# Side-chain replacements in a minibinder for the copper chaperone PCu(A)C

Target, PCu(A)C from Rhodobacterales: MTLLKCLMTASALALAAGAALADSEIAVKDAYARVSSAAARSGAIFMVIENHGTTDDRLVAAASDVSARTELHTHILGADGVMQMVAVKEGFPVPAHGTHILQRGADHVMLMGLTAPLVDGESVKLTLSFESGKTVELDVPVDSARTVAAPMDGQPMDGAMHSSH

Starting binder, 72 residues: PSKEEIKEIAKETIVLLEGSTKALEKIDAQLVRAKKAAKNDGGVRRLIESIQISVATAIYVNKFAIEMLKAL

Structure prediction before any mutation:
Amino acid sequence: MTLLKCLMTASALALAAGAALADSEIAVKDAYARVSSAAARSGAIFMVIENHGTTDDRLVAAASDVSARTELHTHILGADGVMQMVAVKEGFPVPAHGTHILQRGADHVMLMGLTAPLVDGESVKLTLSFESGKTVELDVPVDSARTVAAPMDGQPMDGAMHSSH
Amino acid sequence: PSKEEIKEIAKETIVLLEGSTKALEKIDAQLVRAKKAAKNDGGVRRLIESIQISVATAIYVNKFAIEMLKAL
């Protein structure tokens, strides 16, 4: 084997090894579900999605066996002051070393056409699918009491936090 | 219940959901006016916004339910 063949072979292995190390690393925190409308058999799931990896990723789909349809949605405030809920077909980006927060009144997962009621204290199985091909399976607790009072990212109690010492 | 009986119940249910959606849209218009009137009261504005979120969600889910009932 000539020295040139060895150099070409080593270069190909180094490139392949480098590509295998570039990845996303998805973690999900603070997931919970609540009833959105009992009459219309709908619920919402909120969470914090973290990417500890070196490559951007994107949440593109969600699924649950308890709903006829599971979609990525957001709430938007129109120029006329009317609030709307809309599907987010492009999904939710999770940049390298970044986060994406799903919270009430903004980005969230909607469970539509529930086959059974969401019961506080029980869990819903949820599968998240990412653009990278990664999947994350969750057992999401139902906690309808955690609505506007539950802390979200960037929601400190400044006065209480400073005075609690 | 027969297929025809189920379709008749679905048609009646759609009428009710359309009426509910129209009522929610009227509530939404009142919430916009109330929010403008309360622009200097942050606590009241946040309460109104929380209600707007619920109304927007209910309208969307009603329209989904109508879509599903029409497919019967």

The site consists mostly of target strands, with the binder's helix 2 lying across them. Binder S50, I53 and S54 meet target R104, and binder T57 hydrogen-bonds to target H75. Further along, binder Y60 reaches target E71 and H73, while binder F64 and E67 meet target R69. From helix 1, binder D28 and V32 touch target V82.

All structures and effects here are computed rather than measured, by comparing predicted interfaces. Each step makes its replacements in the running best, initially the starting binder.

## Step 1: L16N, E18R, V61L

In terms of predicted binding, L16N, E18R and V61L make the binder far inferior to the running best. The variant has no reliable placement on the target. Binder V61 previously rests against the small target residues A40 and S42, where leucine may be too bulky. L16 and E18 of helix 1 have no lasting target contacts, but losing the leucine could disturb the binder's own packing.

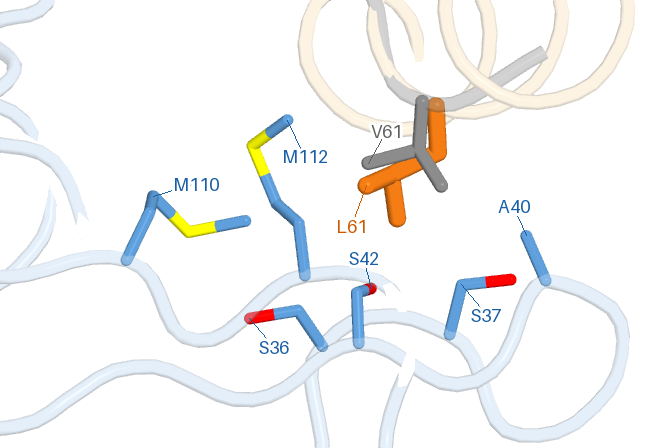
V61L overlaid on the earlier pose near target A40 and S42, with the old side chain gray, the new one orange and target residues blue. Only one of the repeated predictions is pictured each time, with dashes for its possible hydrogen bonds; some don't hold up in repeat predictions, and the text doesn't count them.

## Step 2: D28T, E49H, I53E

After D28T, E49H and I53E, the predicted affinity is higher, and this variant becomes the running best. On helix 2, H49 gains contacts with target M83 and M152 that glutamate lacked. Binder E53 forms a salt bridge with target R104 and a backbone hydrogen bond to target H75, although binder S54 loses its bond to that arginine. Binder T28 touches target V82 as aspartate did. Either the new packing or the charge pair could explain the gain.

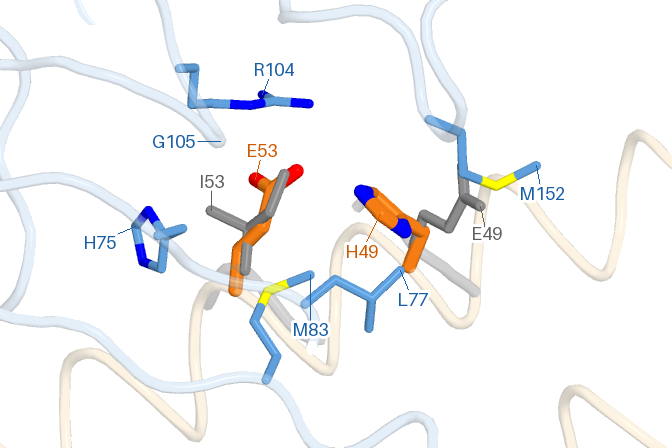
I53E and E49H with target H75, M83, R104 and M152.

## Step 3: T28Q, H49Q, E53I

Taken together, T28Q, H49Q and E53I appear to favor binding in the prediction, and all are carried forward. The longer Q28 reaches from helix 1 to hydrogen-bond with the backbone of target M83. Binder Q49 keeps the contact with target M83 but loses M152. Restored I53 gives up the salt bridge and lies against target H75, M83, R104 and G105, while binder S50 and S54 gain hydrogen bonds to R104. That arginine can evidently be engaged without a negative charge.

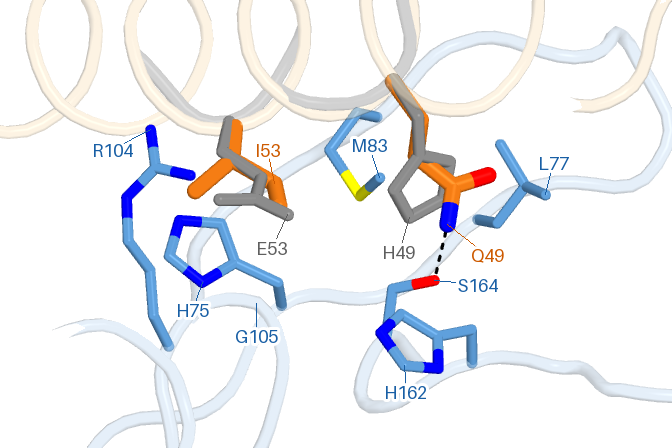
E53I and H49Q with target H75, M83, R104 and G105.

## Step 4: R46K, Q49V, F64L

The variant with R46K, Q49V and F64L is predicted to be strongly affinity-lowering, and it sits differently on the target. Binder V49 now meets target A63, S64 and D65 instead of M83. Binder L64 only grazes target E131, whereas the phenylalanine lay against target R69 and M112. Binder position 46 has no stable contact either way. Shortening side chains at both ends of the binding face may remove what holds helix 2 in place.

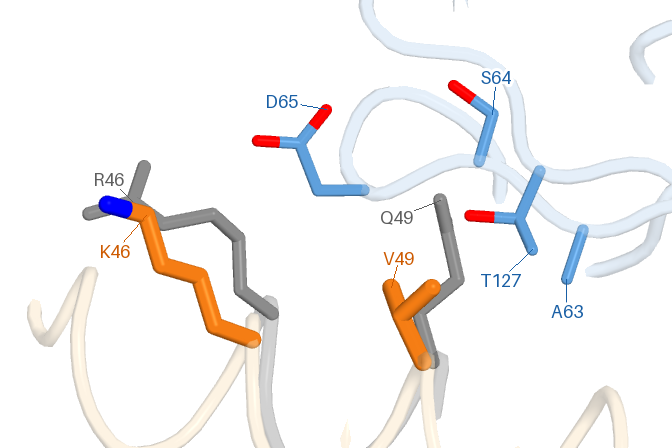
Q49V and R46K near target A63, S64 and D65, with the old binder overlaid on the new pose.

## Step 5: Q28W, I53F, Y60V

What Q28W, I53F and Y60V do to modelled binding is weaken it greatly, leaving no dependable pose. Binder Y60 normally hydrogen-bonds to target E71 and H73 and rests its ring against target H73, M85 and M112. Valine has neither the hydroxyl nor the reach for this. The large rings introduced at binder positions 28 and 53 may also crowd the surface around target M83.

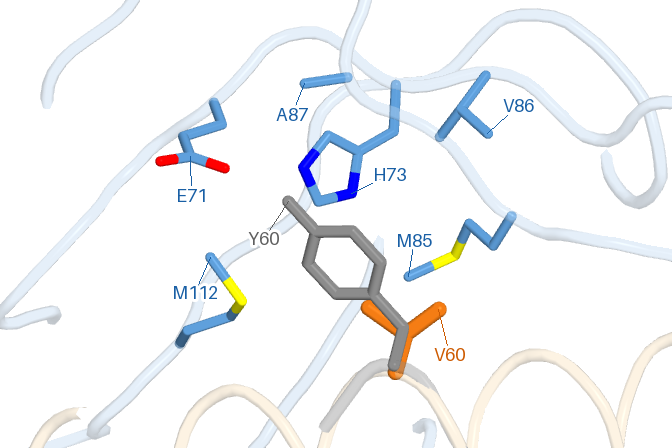
Y60V overlaid on the earlier pose near target E71, H73, M85 and M112.

## Step 6: Q52N, F64Y

The computed effect of Q52N and F64Y on binding is very unfavorable. Binder Y64 keeps its packing against target R69 and M112 and adds a hydrogen bond to R69. Binder N52, however, loses glutamine's bond to the target G81 backbone and hardly reaches M83. Nearby, binder V32, Q49 and I53 lose contacts with target V82, M83 and H75, respectively. The losses cluster around the shortened amide, making it the likelier cause.

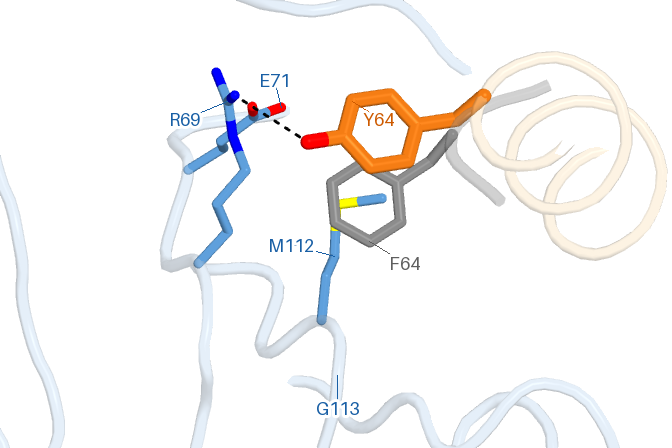
F64Y with target R69, E71 and M112.

## Step 7: Q28N, T57D

For binding the target, Q28N and T57D presumably leave the binder on par with the running best, and they are not kept. Binder N28 only brushes target V82 and M83, without glutamine's hydrogen bond. Binder D57 still bonds to target H75 and touches M85, but loses M110. The backbone bond from binder I53 to target H75 also disappears. The contacts do not explain why these losses cost so little.

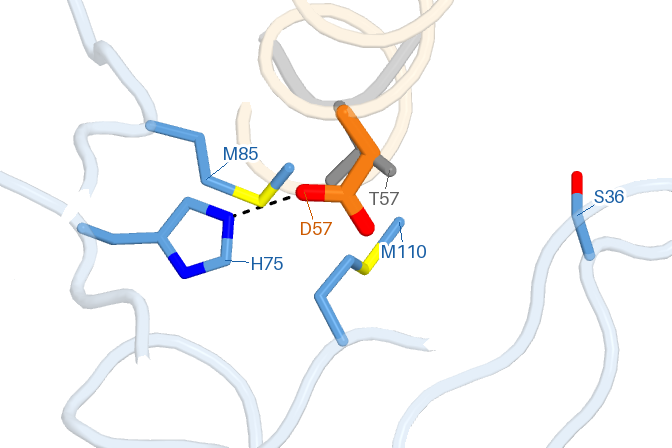
T57D with target H75, M85 and M110.

## Step 8: Q28E, A56P, E67Q

After Q28E, A56P and E67Q, the expected affinity is much lower, and no convincing complex forms. Binder A56 sits in the middle of helix 2 against target M83 and Q84. Proline lacks the backbone NH that a helix needs, so a kink there is a plausible cause. Q28E also removes the side-chain donor for the bond to target M83, while binder E67 has no consistent contact in the running best.

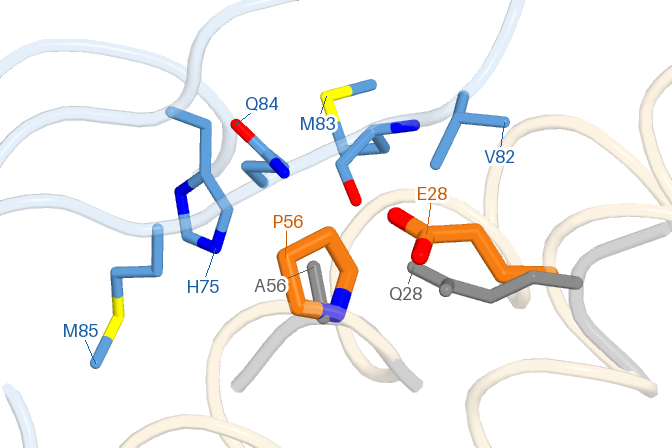
A56P and Q28E overlaid on the earlier pose near target V82, M83 and Q84.

## Step 9: Q52W, A56Q, Y60T

As a set, Q52W, A56Q and Y60T appear to strongly disfavor binding, with no trustworthy pose predicted. Tryptophan replaces the binder amide that bonds to the target G81 backbone, and glutamine adds bulk where binder A56 fits against target M83 and Q84. Threonine keeps a hydroxyl at binder position 60, but probably holds it too near the helix to reach target E71 and H73.

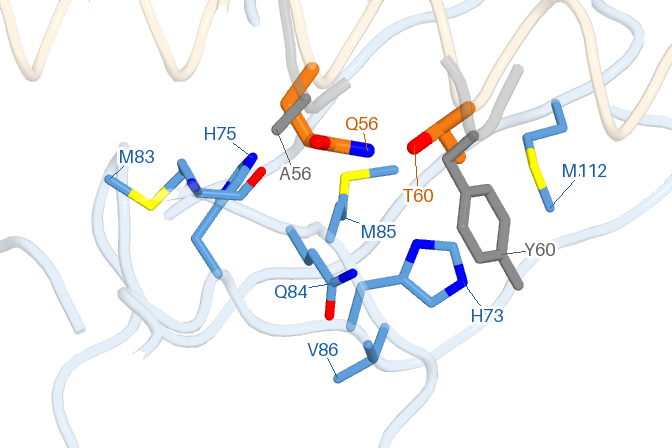
Y60T and A56Q overlaid on the earlier pose near target H73, M83, Q84 and M85.

## Step 10: I53V, Y60L, F64Y

The variant with I53V, Y60L and F64Y is classed by the prediction as sharply affinity-lowering, and its position is uncertain. Binder L60 offers hydrophobic bulk but cannot hydrogen-bond to target E71 or H73. Binder V53 has less surface for target H75 and R104. Tyrosine at binder position 64 kept its local contacts in step 6, so the other two replacements are more suspect.

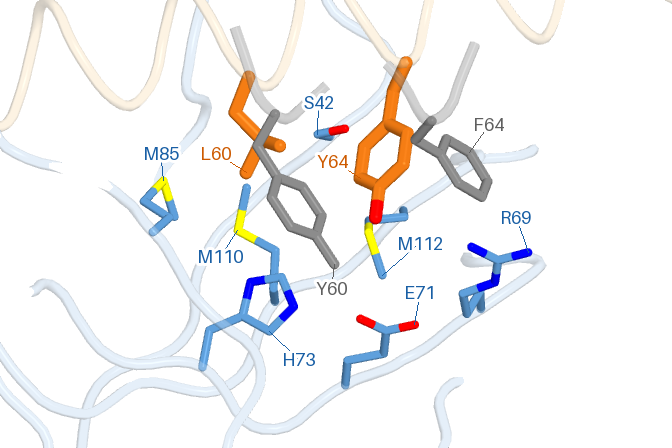
Y60L and F64Y with target R69, E71, H73 and M112.

## Step 11: I53P, A56M, F64H

I53P, A56M and F64H are predicted to weaken binding severely, and the binder finds no settled position. Proline probably distorts helix 2 where binder I53 meets target H75 and R104. Methionine demands more room than alanine beside target M83 and Q84, and histidine offers a smaller, more polar ring to target R69 and M112.

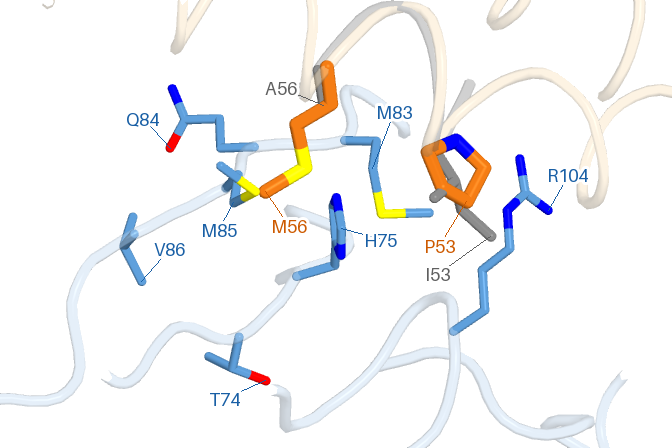
A56M and I53P overlaid on the earlier pose near target H75, M83, Q84 and R104.

## Step 12: K35R, Y60I, F64M

For K35R, Y60I and F64M, the modelled effect on binding is highly unfavorable, with no well-defined pose. Binder K35 on helix 1 only skims target L77, and arginine preserves its charge. The larger chemical change is the loss of both binder rings beside target M112, together with the hydroxyl that bonds to target E71 and H73.

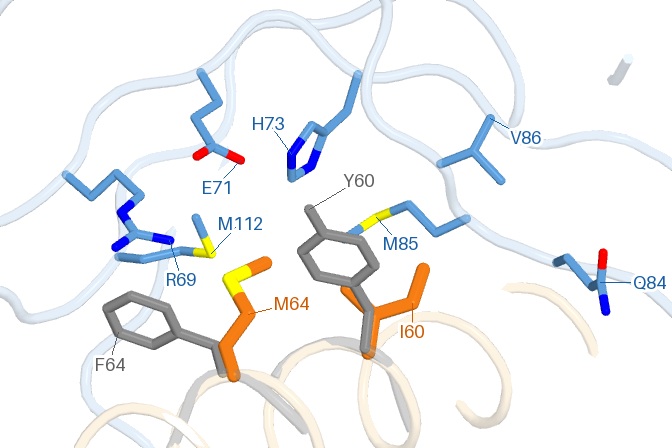
Y60I and F64M overlaid on the earlier pose near target R69, E71, H73 and M112.

## Step 13: V32I, Q52S, A56V

In predicted binding, V32I, Q52S and A56V leave the binder far behind the running best, without a reliable placement. All three binder positions face the target stretch from G81 to Q84. Isoleucine and valine add bulk against it, while serine is probably too short to inherit glutamine's bond to the G81 backbone. This stretch may need a close fit of side-chain sizes.

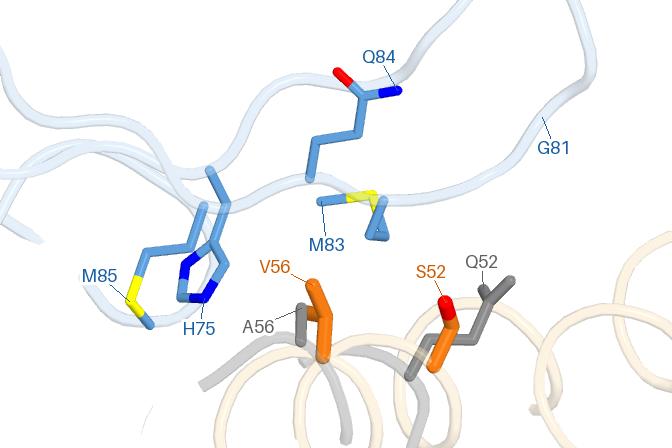
A56V and Q52S with target G81, M83 and Q84.

## Step 14: V32T, Y60H

After V32T and Y60H, the computed affinity is far lower. Binder H60 still lies against target H73 and M85 and gains a bond to the M85 backbone. It loses the hydrogen bonds to target E71 and H73 and the contact with M112, which suggests that the smaller ring cannot span this patch. The more polar binder T32 keeps target G81 but loses V82.

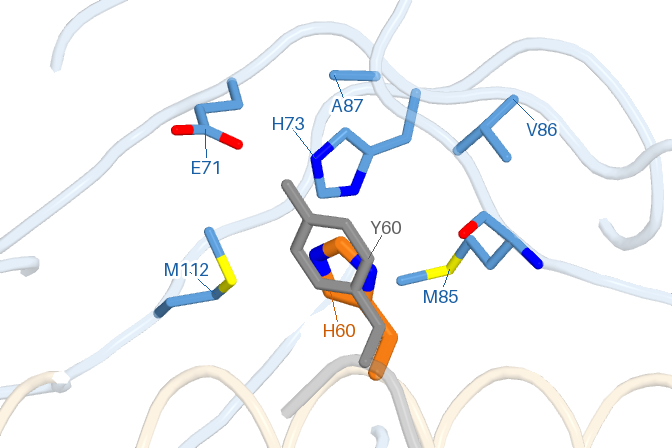
Y60H with target E71, H73, M85 and M112.

## Step 15: Q49H, N62D

Together, Q49H and N62D appear to favor binding in the prediction, and both enter the running best. Binder H49 rests against target M152, whereas glutamine touched M83. A flat ring suits methionine's flexible, sulfur-bearing side chain, and the same pairing appeared in step 2. Binder position 62 has no lasting target contact before or after, though an indirect contribution remains possible.

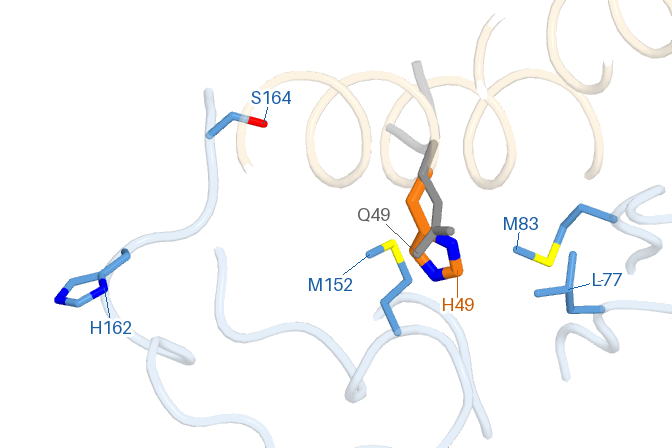
Q49H with target L77, M83 and M152.

## Step 16: Q28F, Y60W

The variant with Q28F and Y60W is predicted to be strongly affinity-lowering, and no credible pose emerges. Phenylalanine cannot make the bond from binder Q28 to the target M83 backbone, though losing that bond was tolerated in step 7. Tryptophan keeps binder position 60 aromatic, but its wider ring lacks tyrosine's hydroxyl for target E71 and H73. Either ring could also be too bulky.

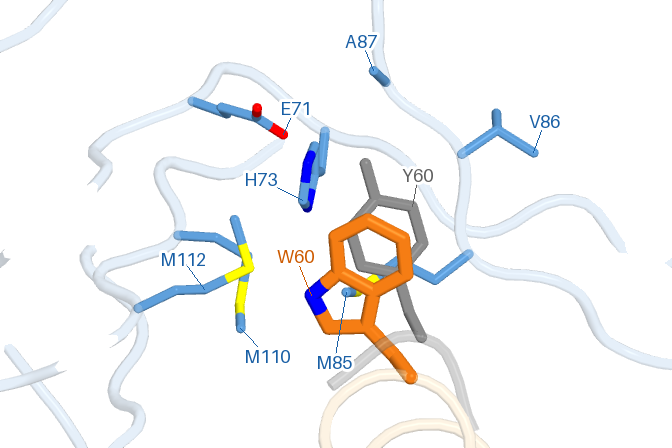
Y60W overlaid on the earlier pose near target E71, H73, M85 and M112.

## Step 17: L47A, I53L, F64M

L47A, I53L and F64M are expected to weaken binding substantially. Binder M64 retains target R69 and M112. Binder L53 keeps isoleucine's packing partners and adds target M83, but loses the backbone bond to target H75. Hydrogen bonds from binder S50 and S54 to target R104 vanish, as does the contact of binder R45 with target M152. Leucine's different branching may shift the helix, or L47A, which has no steady target contact, may loosen the binder internally.

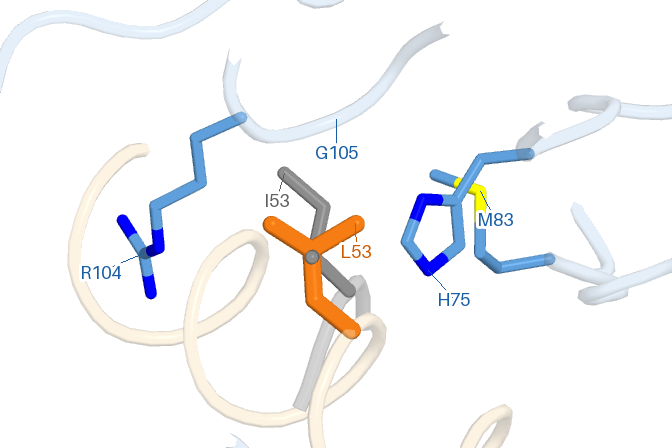
I53L with target H75, M83, R104 and G105.

## Step 18: R45Q, Y60D

The predicted effect of R45Q and Y60D on binding is very unfavorable. Binder Q45 still touches target M152, as arginine did. Binder D60 retains only target M85, losing the hydrogen bonds to E71 and H73 and the packing against H73 and M112. It also brings a negative charge toward target E71, so Y60D is the more probable cause.

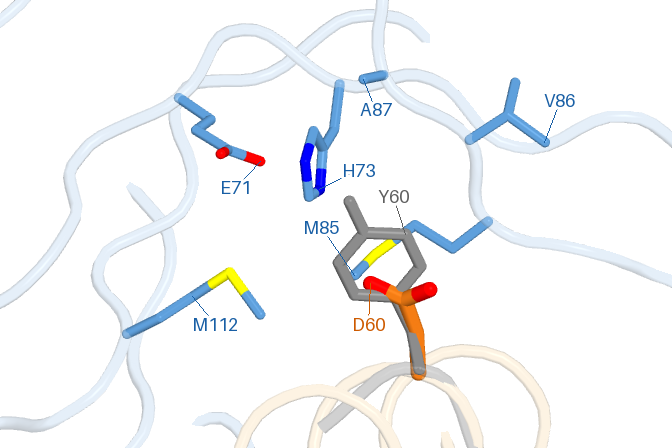
Y60D with target E71, H73, M85 and M112.

## The resulting design and what the target wants

The overall best is the design from step 15, which differs from the start by D28Q, E49H and N62D. It is predicted to bind far better than the starting binder, with a confidently modelled interface.

Final binder: PSKEEIKEIAKETIVLLEGSTKALEKIQAQLVRAKKAAKNDGGVRRLIHSIQISVATAIYVDKFAIEMLKAL

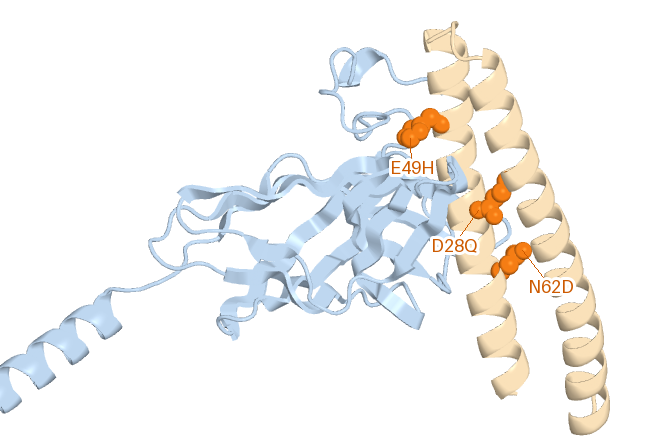
The whole final complex, with the target pale blue, the binder pale orange and the side chains that differ from the start as orange spheres.

Since replacements always came in groups, the preferences at single positions are inferences. The predictions favor an unbroken helix 2 carrying Y60, whose hydroxyl bonds to target E71 and H73 while its ring covers M85 and M112. Every variant without that tyrosine fares much worse. They also favor keeping binder F64 against target R69 and M112, and V61 beside target S42.

Along target G81 to Q84, the favored binder residues are a small A56, a hydrophobic V32 and a Q52 long enough to reach the target backbone. Binder Q28 adds another backbone bond, though asparagine is tolerated there alongside T57D. Target H75 takes a hydrogen bond from a short polar side chain at binder position 57. Target R104 is served by binder S50 and S54 with I53, although glutamate at 53 also appears in an improved design. At the edge, binder H49 joins K35 and R45 against target M152.

The predictions argue against proline within helix 2, extra bulk at binder position 56, a shorter side chain at 52, and any of the tested substitutes for Y60.